# Recognition of a bacterial carbonic anhydrase by a helical minibinder

The target was a carbonic anhydrase from Cystobacterineae.

Target sequence: MSAPYVSRVPFESVHPKTLAVYCSDGRFTEAVEDLARHLGHPRIDTLTLPGGPALLNRWASDYLESEGFTKAARFLIESHHIEDVLLLAHAGCGYYHAKHSALGPDIAVEQQLKDLHFGAKELQTAYPHLRIHLYYVRPHGKTIEFEPILREG

Starting binder, 64 residues: MSKIEQLEEVLEIIREKASPEDVKKFEKAFEEYKRTGDPYVLGLLGIDDVVFKYFDEVVHVFRR

Here is the predicted structure of the unmutated complex.
């Protein structure tokens, strides 16, 4: 029928050493890749589901989703010898609003920040060598802002 | 290990190591989780704050 599409992007067989964990909301995909390039990571592994880093906090998310997501993160870190992890939460995430608005007042931003810190702690404890970077992502006029979140300890 | 079993093991450590206020918070959240089956009530009731505060004491339970 029709010929296959051949991409103009060259294939690079060496795996990237940077993993980005973020929400599957496609409005942010290109911007996350742009941030990674800005940080010196021109290629990244990606791990995304609705909620993104929320799923690294087994104590505040669905257990089965969290187990699967966390195992996927560990597989990538170990198999691709990841050195840097970007954990990104974005404003207006539907996962957080759907889950938390059904249970009470809007606590989405506070919980998003707690999930970033919890995920970082869990990954850092399992993989002491990782450099873990946290970002809160917001629309900024017609573009996108990445606020770095400082880790303690 | 099931989530209930993990929570029970963590609670045992929390009872030994944590302040009475943190123990009470954990117990309340765990009881509500057992009553409802709703995993999101754990976060709403702040069980993750207690786990984070005592992370180094309990991390071995959920790394198995």
């Amino acid at each position: 029928m029709s010929a296959p599409y051949v991409s103009r992007v060259p294939f690079e067989s060496v795996h990237p050493k940077t993993l980005a964990v973020y929400c599957s909301d496609g409005r942010f995909t290109e911007a996350v890749e742009d941030l990674a390039r800005h940080l010196g990571h021109p290629r990244i592994d990606t791990l995304t589901l609705p909620g993104g880093p929320a799923l690294l906090n087994r104590w505040a998310s669905d257990y089965l989703e969290s187990e699967g997501f966390t195992k996927a993160a560990r597989f990538l870190i170990e198999s691709h010898h990841i050195e840097d992890v970007l954990l990104l939460a974005h404003a207006g995430c539907g996962y957080y609003h759907a889950k938390h608005s059904a249970l009470g007042p809007d606590i989405a931003v506070e919980q998003q920040l707690k999930d970033l810190h919890f995920g970082a702690k869990e990954l850092q404890t399992a993989y002491p060598h990782l450099r873990i970077h946290l970002y809160y992502v917001r629309p900024h006029g017609k573009t996108i802002e990445f606020e770095p979140i400082l880790r303690e300890g | 290990m099931s989530k209930i079993e993990q929570l029970e093991e963590v609670l045992e450590i929390i009872r030994e190591k944590a302040s009475p206020e943190d123990v009470k918070k954990f117990e309340k959240a765990f009881e509500e989780y057992k009553r409802t089956g709703d995993p999101y009530v754990l976060g709403l009731l702040g069980i993750d704050d207690v786990v984070f505060k005592y992370f180094d004491e309990v991390v071995h339970v959920f790394r198995r």

The target site comprised a loop running from Asn57 to Ala60 and a largely helical region between Tyr96 and Thr125. All structures and binding changes described here were computed, and none was observed in an experiment. Each design was made from the template, meaning the best design up to that point, and was compared with it.

## 1. F55K

The F55K design was predicted to be detrimental. It replaced an aromatic ring in binder helix 4 with a flexible, positively charged side chain. Neither this design nor the starting binder could be placed reliably on the target, so no contact explained the result.

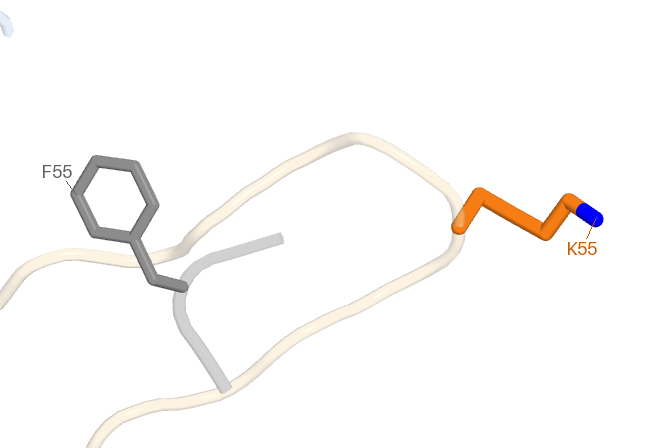
F55K, with the old binder laid onto the new pose, the old side chain gray and the new one orange; target residues, blue in other close-ups, are too distant to be drawn. Here and below, any dashes link polar atoms that lie close in one sampled model; a bond that most other predictions lack is treated as absent in the text.

## 2. Q6Y and F55R

With Q6Y and F55R, the modelled binder seemed to bind less strongly than the template. Tyrosine in helix 1 and arginine in helix 4 left the binding mode unresolved, and their effects could not be separated.

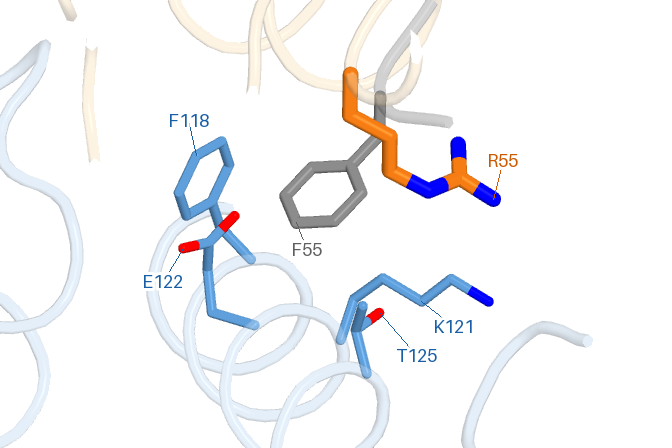
F55R with target Phe118, Lys121, Glu122 and Thr125.

## 3. D48Y

D48Y, in binder helix 4, was predicted to disfavor binding. An acid became an aromatic residue, but the binder's position remained too uncertain for a structural explanation.

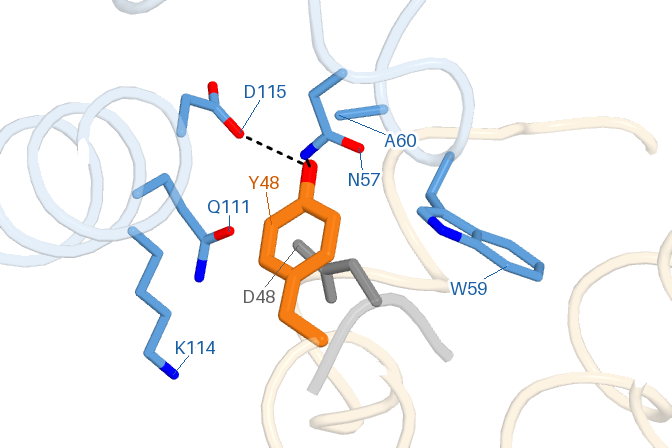
D48Y with target Asn57, Trp59, Gln111, Lys114 and Asp115.

## 4. F62V

The computed verdict on F62V was that it made little difference. Shrinking this hydrophobic side chain late in helix 4 produced no settled complex, and the starting binder remained the template.

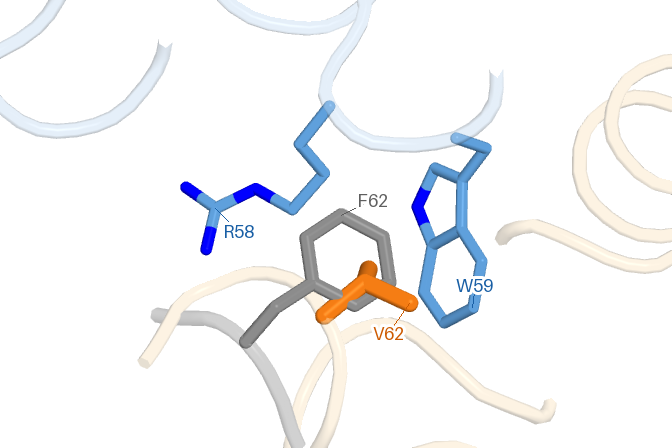
F62V with target Arg58 and Trp59.

## 5. D48Y and F52A

The design carrying D48Y and F52A appeared, in the prediction, to bind more weakly than the template. Helix 4 gained one ring and lost another, again without a dependable placement to interpret.

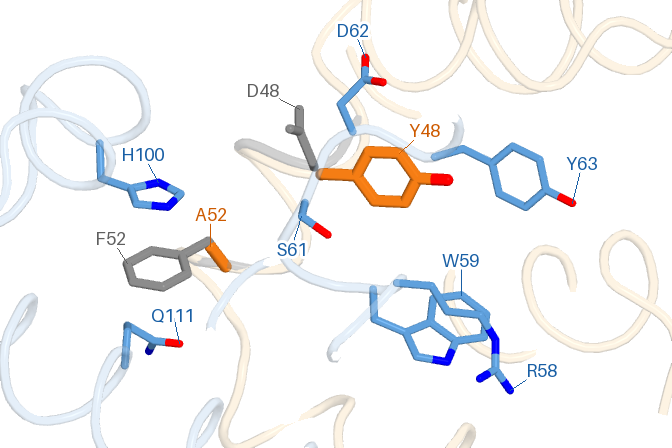
D48Y and F52A with target Arg58, Trp59, Tyr63 and His100, the old binder laid onto the new pose.

## 6. F55W and R63L

F55W and R63L, both in helix 4, were predicted to favor binding, and this design became the template. A well-defined complex now emerged. Binder Trp55 lay against target Phe118, Lys121, Glu122 and Thr125 and hydrogen-bonded to Thr125, while binder Leu63 rested on Glu122 and Thr125.

An indole offers a broad nonpolar face together with a hydrogen-bond donor. That combination plausibly suited this target helix better than phenylalanine, lysine or arginine had, although the gain could be credited only to the pair of edits.

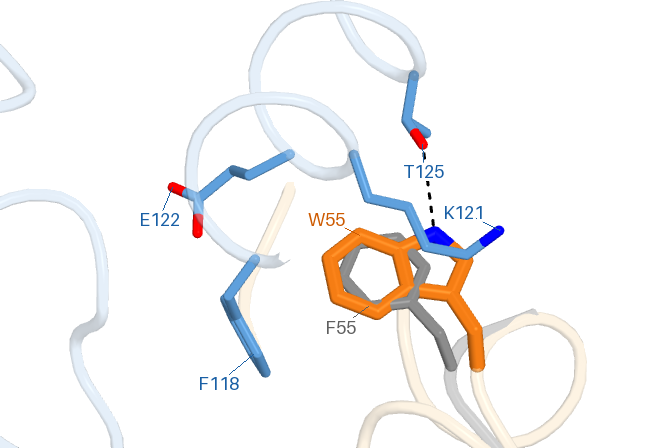
F55W with target Phe118, Lys121, Glu122 and Thr125.

## 7. D48L and F62E

Together, D48L and F62E were computed to be detrimental. Binder Asp48 had hydrogen-bonded to target Asn57 and Gln111 and formed a salt bridge with Lys114, albeit near the like-charged Asp115. Leucine gave up these polar bonds and made only nonpolar contact with Trp59 and Phe118. Binder Phe62 had leaned on target Arg58 and Trp59, whereas glutamate merely grazed Arg58. Either loss could have been responsible.

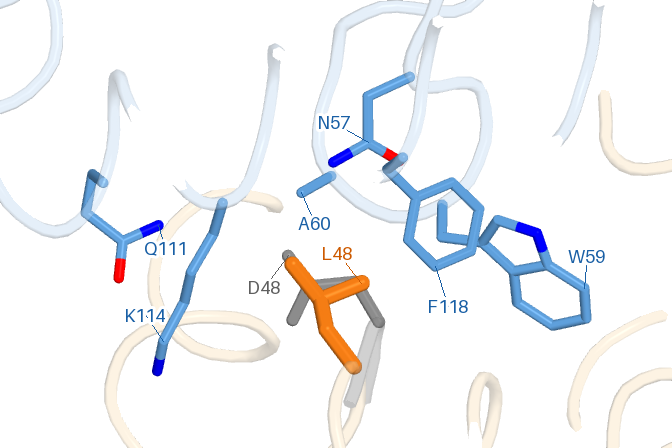
D48L with target Asn57, Trp59, Gln111, Lys114 and Phe118.

## 8. Y40P and D48P

With Y40P and D48P, predicted binding was far weaker than the template's, and the complex lost its definition. Tyr40, in binder helix 3, had contacted target Ser61, Lys99 and His100 and hydrogen-bonded to Tyr95. Proline could reproduce neither this nor the polar bonds of binder Asp48. Lacking a backbone NH, it may also have disturbed the helices.

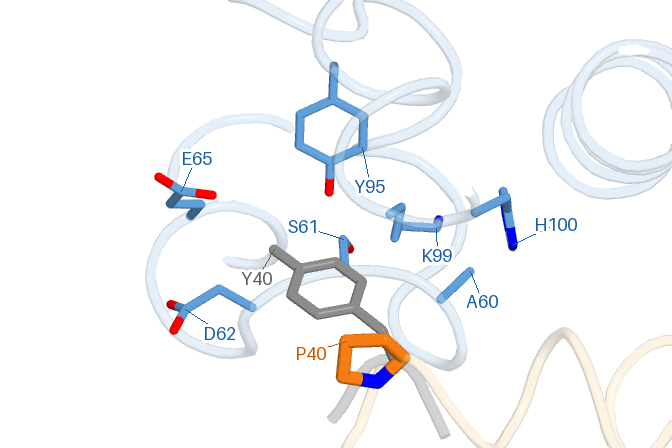
Y40P with target Ser61, Tyr95, Lys99 and His100.

## 9. Y40H

Y40H, within the binding face, was predicted to disfavor binding. Histidine still met target Ser61 and Lys99 but lost the contact with His100 and the hydrogen bond to Tyr95. Binder Gln6 also parted from target Trp59. The smaller ring probably lacked the reach of tyrosine.

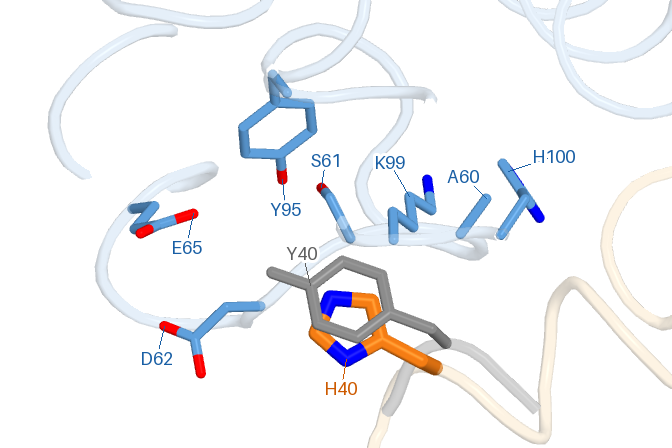
Y40H with target Ser61, Tyr95, Lys99 and His100.

## 10. D48Y

Made on the current template, D48Y was computed to be beneficial and was carried forward. Binder Tyr48 kept a hydrogen bond to target Asn57 and fitted against Asn57, Trp59, Lys114 and Phe118. Nearby, binder Gln6 gained a hydrogen bond to target Trp59.

Broader packing and relief of the repulsion from target Asp115 apparently outweighed losing the Lys114 salt bridge and the Gln111 hydrogen bond. The same edit had been unfavorable in design 3, which suggested that it helped only once the binder was seated on the target.

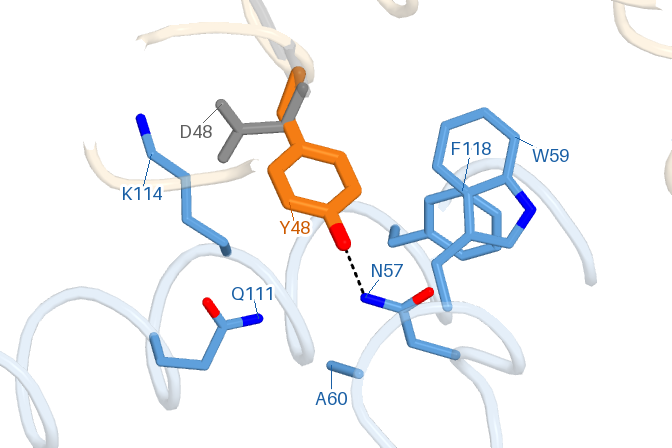
D48Y with target Asn57, Trp59, Lys114 and Phe118, the old binder laid onto the new pose.

## 11. D38F and D49N

The D38F and D49N design seemed, as modelled, to bind far less strongly than the template, and it had no reliable placement. Asp38, in a binder loop, had only brushed target Leu103, but Asp49 in helix 4 had formed a salt bridge with target Lys114. Removing that charge pair was a plausible cause, though an effect of the bulky loop residue could not be excluded.

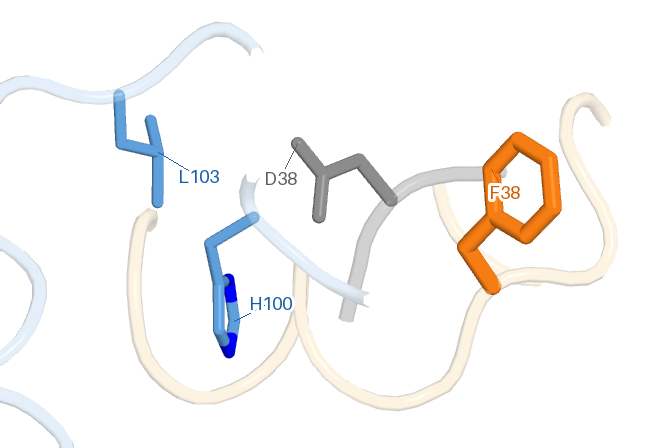
D38F with target His100 and Leu103.

## 12. Q6M and L63Y

Q6M and L63Y, both at the interface, were predicted to disfavor binding strongly, and the binding mode became uncertain. Methionine lacked the amide with which binder Gln6 had hydrogen-bonded to target Trp59. Tyrosine may have been too large where binder Leu63 had met target Thr125. Neither edit was tested alone.

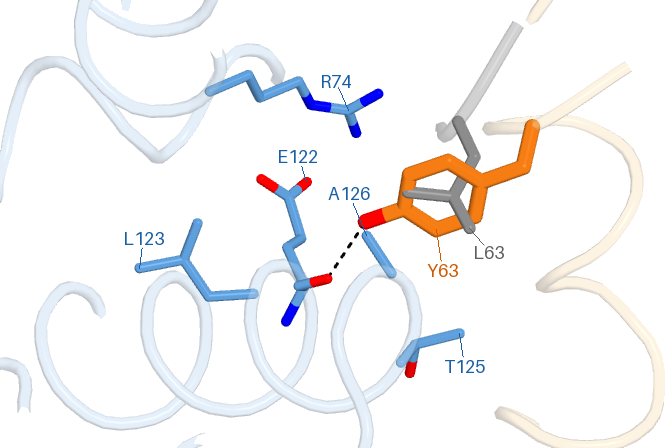
L63Y with target Arg74, Glu122, Thr125 and Ala126.

## 13. F62Y

The prediction for F62Y was severely detrimental. Binder Tyr62 retained the packing on target Trp59 and Phe118 and the backbone hydrogen bond to Arg58. It added a hydrogen bond to the Arg58 backbone and packing against Arg58 and Glu122.

These local contacts did not explain the decline. Among other shifts, binder Phe26 and Ile47 left target Trp59, and binder Tyr40 left Gln111, so accommodating the hydroxyl may have compromised the wider fit.

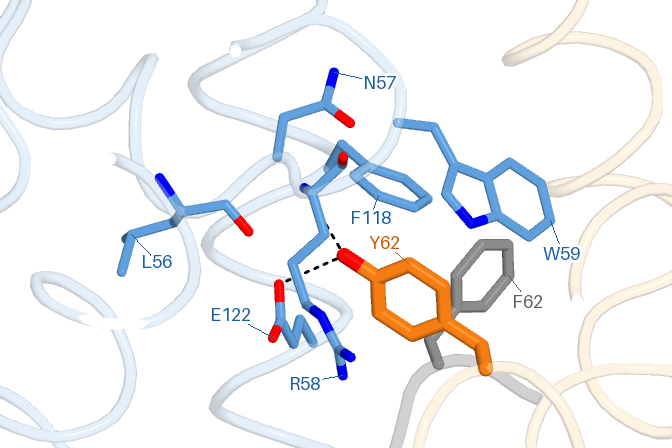
F62Y with target Arg58, Trp59, Phe118 and Glu122.

## 14. L7F and P39I

With L7F and P39I, the binder was expected to bind less strongly than the template. Binder Phe7 touched target Trp59 as leucine had, while Ile39 met target Ala60 where proline had just skimmed Trp59. Binder Val10 lost its contact with Trp59, although other contacts formed elsewhere. The larger side chains may have crowded the target loop, but the contacts were inconclusive.

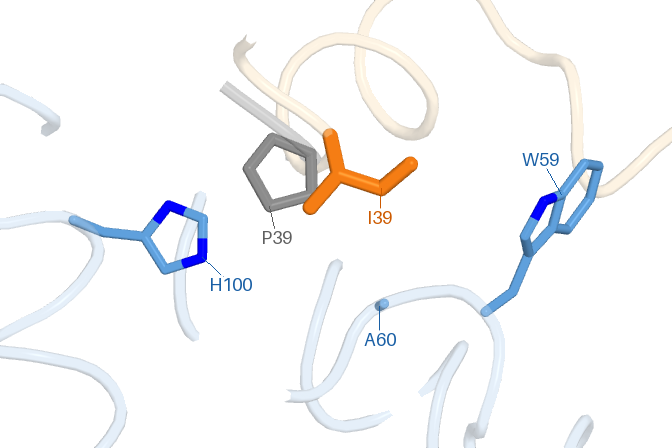
P39I with target Trp59, Ala60 and His100.

## 15. F62V

F62V, now within a defined interface, was predicted to favor binding and entered the template. Valine preserved the packing on target Trp59 and Phe118, and the backbone hydrogen bond to target Arg58 passed from binder residue 62 to Arg64. Binder Pro39 and Leu63 gained contacts with target Ala60 and Glu122, respectively.

A compact side chain perhaps let the helix end settle, an advantage not seen in the unresolved complex of design 4. Binder Phe26 and Ile47 left Trp59 here too, so those losses alone could not account for design 13.

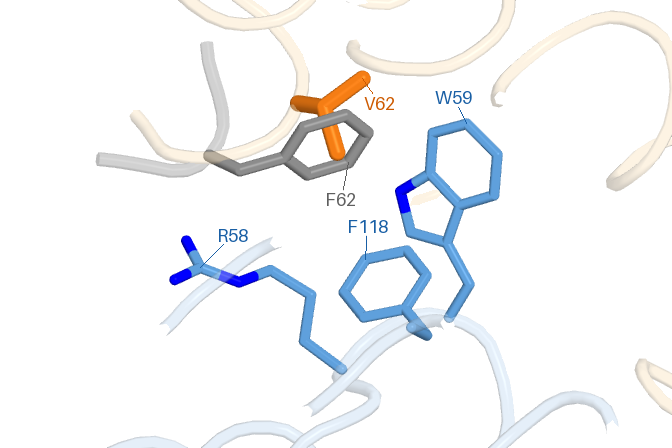
F62V with target Arg58, Trp59 and Phe118.

## 16. L63F and R64M

L63F with R64M was computed to be highly detrimental. Binder Phe63 kept leucine's contacts with target Glu122 and Thr125 and also reached Ala126. Binder Met64, however, lost the backbone hydrogen bond to target Arg58 and scarcely met that residue. The lost bond, aromatic bulk at position 63, or both may have unsettled the binder's C-terminus.

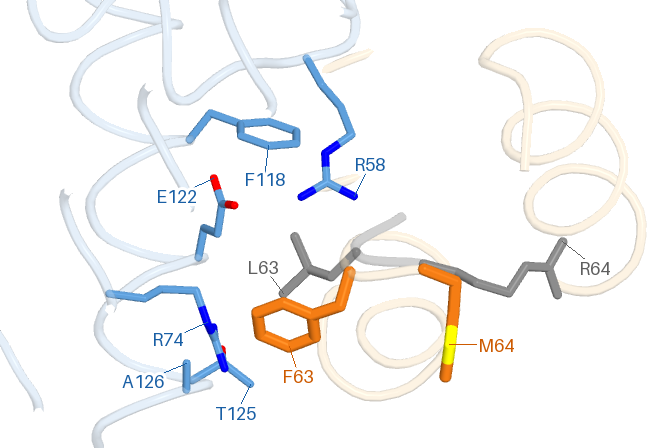
L63F and R64M with target Arg58, Glu122, Thr125 and Ala126.

## 17. K3L and L44Y

The K3L and L44Y design appeared, by computation, to bind more strongly than the template and replaced it. Binder Leu3 stayed against target Trp59, though without lysine's hydrogen bonds to the backbone of Trp59 and Ser61. In binder helix 3, Leu44 had hardly reached target Ile107, whereas Tyr44 covered both Leu103 and Ile107. Binder Ile47 also returned to Trp59. Better coverage of nonpolar surface was a reasonable explanation, but each edit's share was unknown.

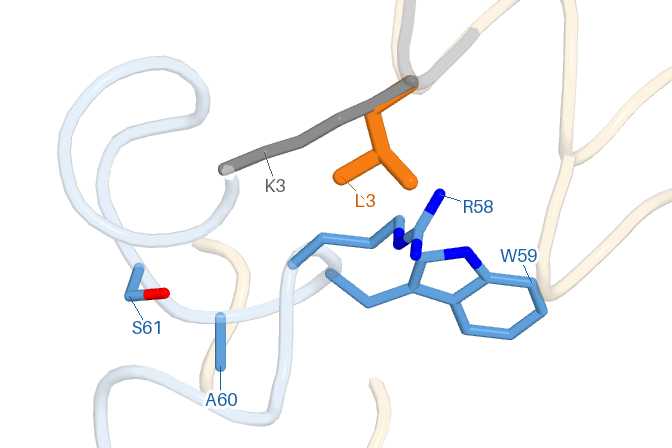
K3L with target Arg58, Trp59, Ala60 and Ser61.

## What the predictions favored

Design 17 was the best overall, with predicted binding far better than that of the starting binder and a well-defined interface. It carried K3L, L44Y, D48Y, F55W, F62V and R63L.

Final sequence: MSLIEQLEEVLEIIREKASPEDVKKFEKAFEEYKRTGDPYVLGYLGIYDVVFKYWDEVVHVVLR

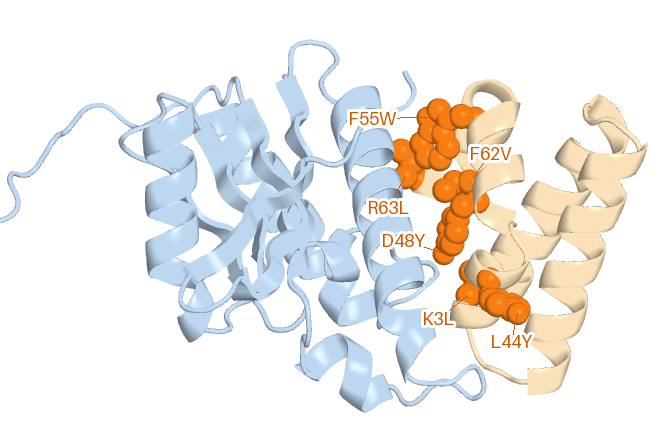
The final complex, with the target pale blue, the binder pale orange and the side chains that differ from the start as orange spheres.

The predictions favored an aliphatic surround for target Trp59, supplied by binder Leu3, Leu7, Val10, Ile47, Val51 and Val62, with a hydrogen bond from Gln6. Along the target's helical region they favored aromatic binder residues: Tyr40 against Tyr96, Lys99 and Gln111, Tyr44 over Leu103 and Ile107, and Tyr48, Phe52 and Trp55 along the stretch from Lys114 to Thr125. Tyr48 and Trp55 combined packing with hydrogen bonds, to target Asn57 and Thr125, respectively. The favored interface also included an acid at binder position 49 opposite target Lys114, leucine at 63, and a backbone hydrogen bond from Arg64 to target Arg58.

The clearest substitutions to avoid, each tested alone in a defined complex, were histidine at binder position 40 and tyrosine at 62. Positive charge at 55 also fared poorly, although without a resolved structure. Paired edits argued more tentatively against proline at 40 and 48, neutralizing Asp49, an acid at 62, added bulk at 7 and 39, and aromatic rings at 63.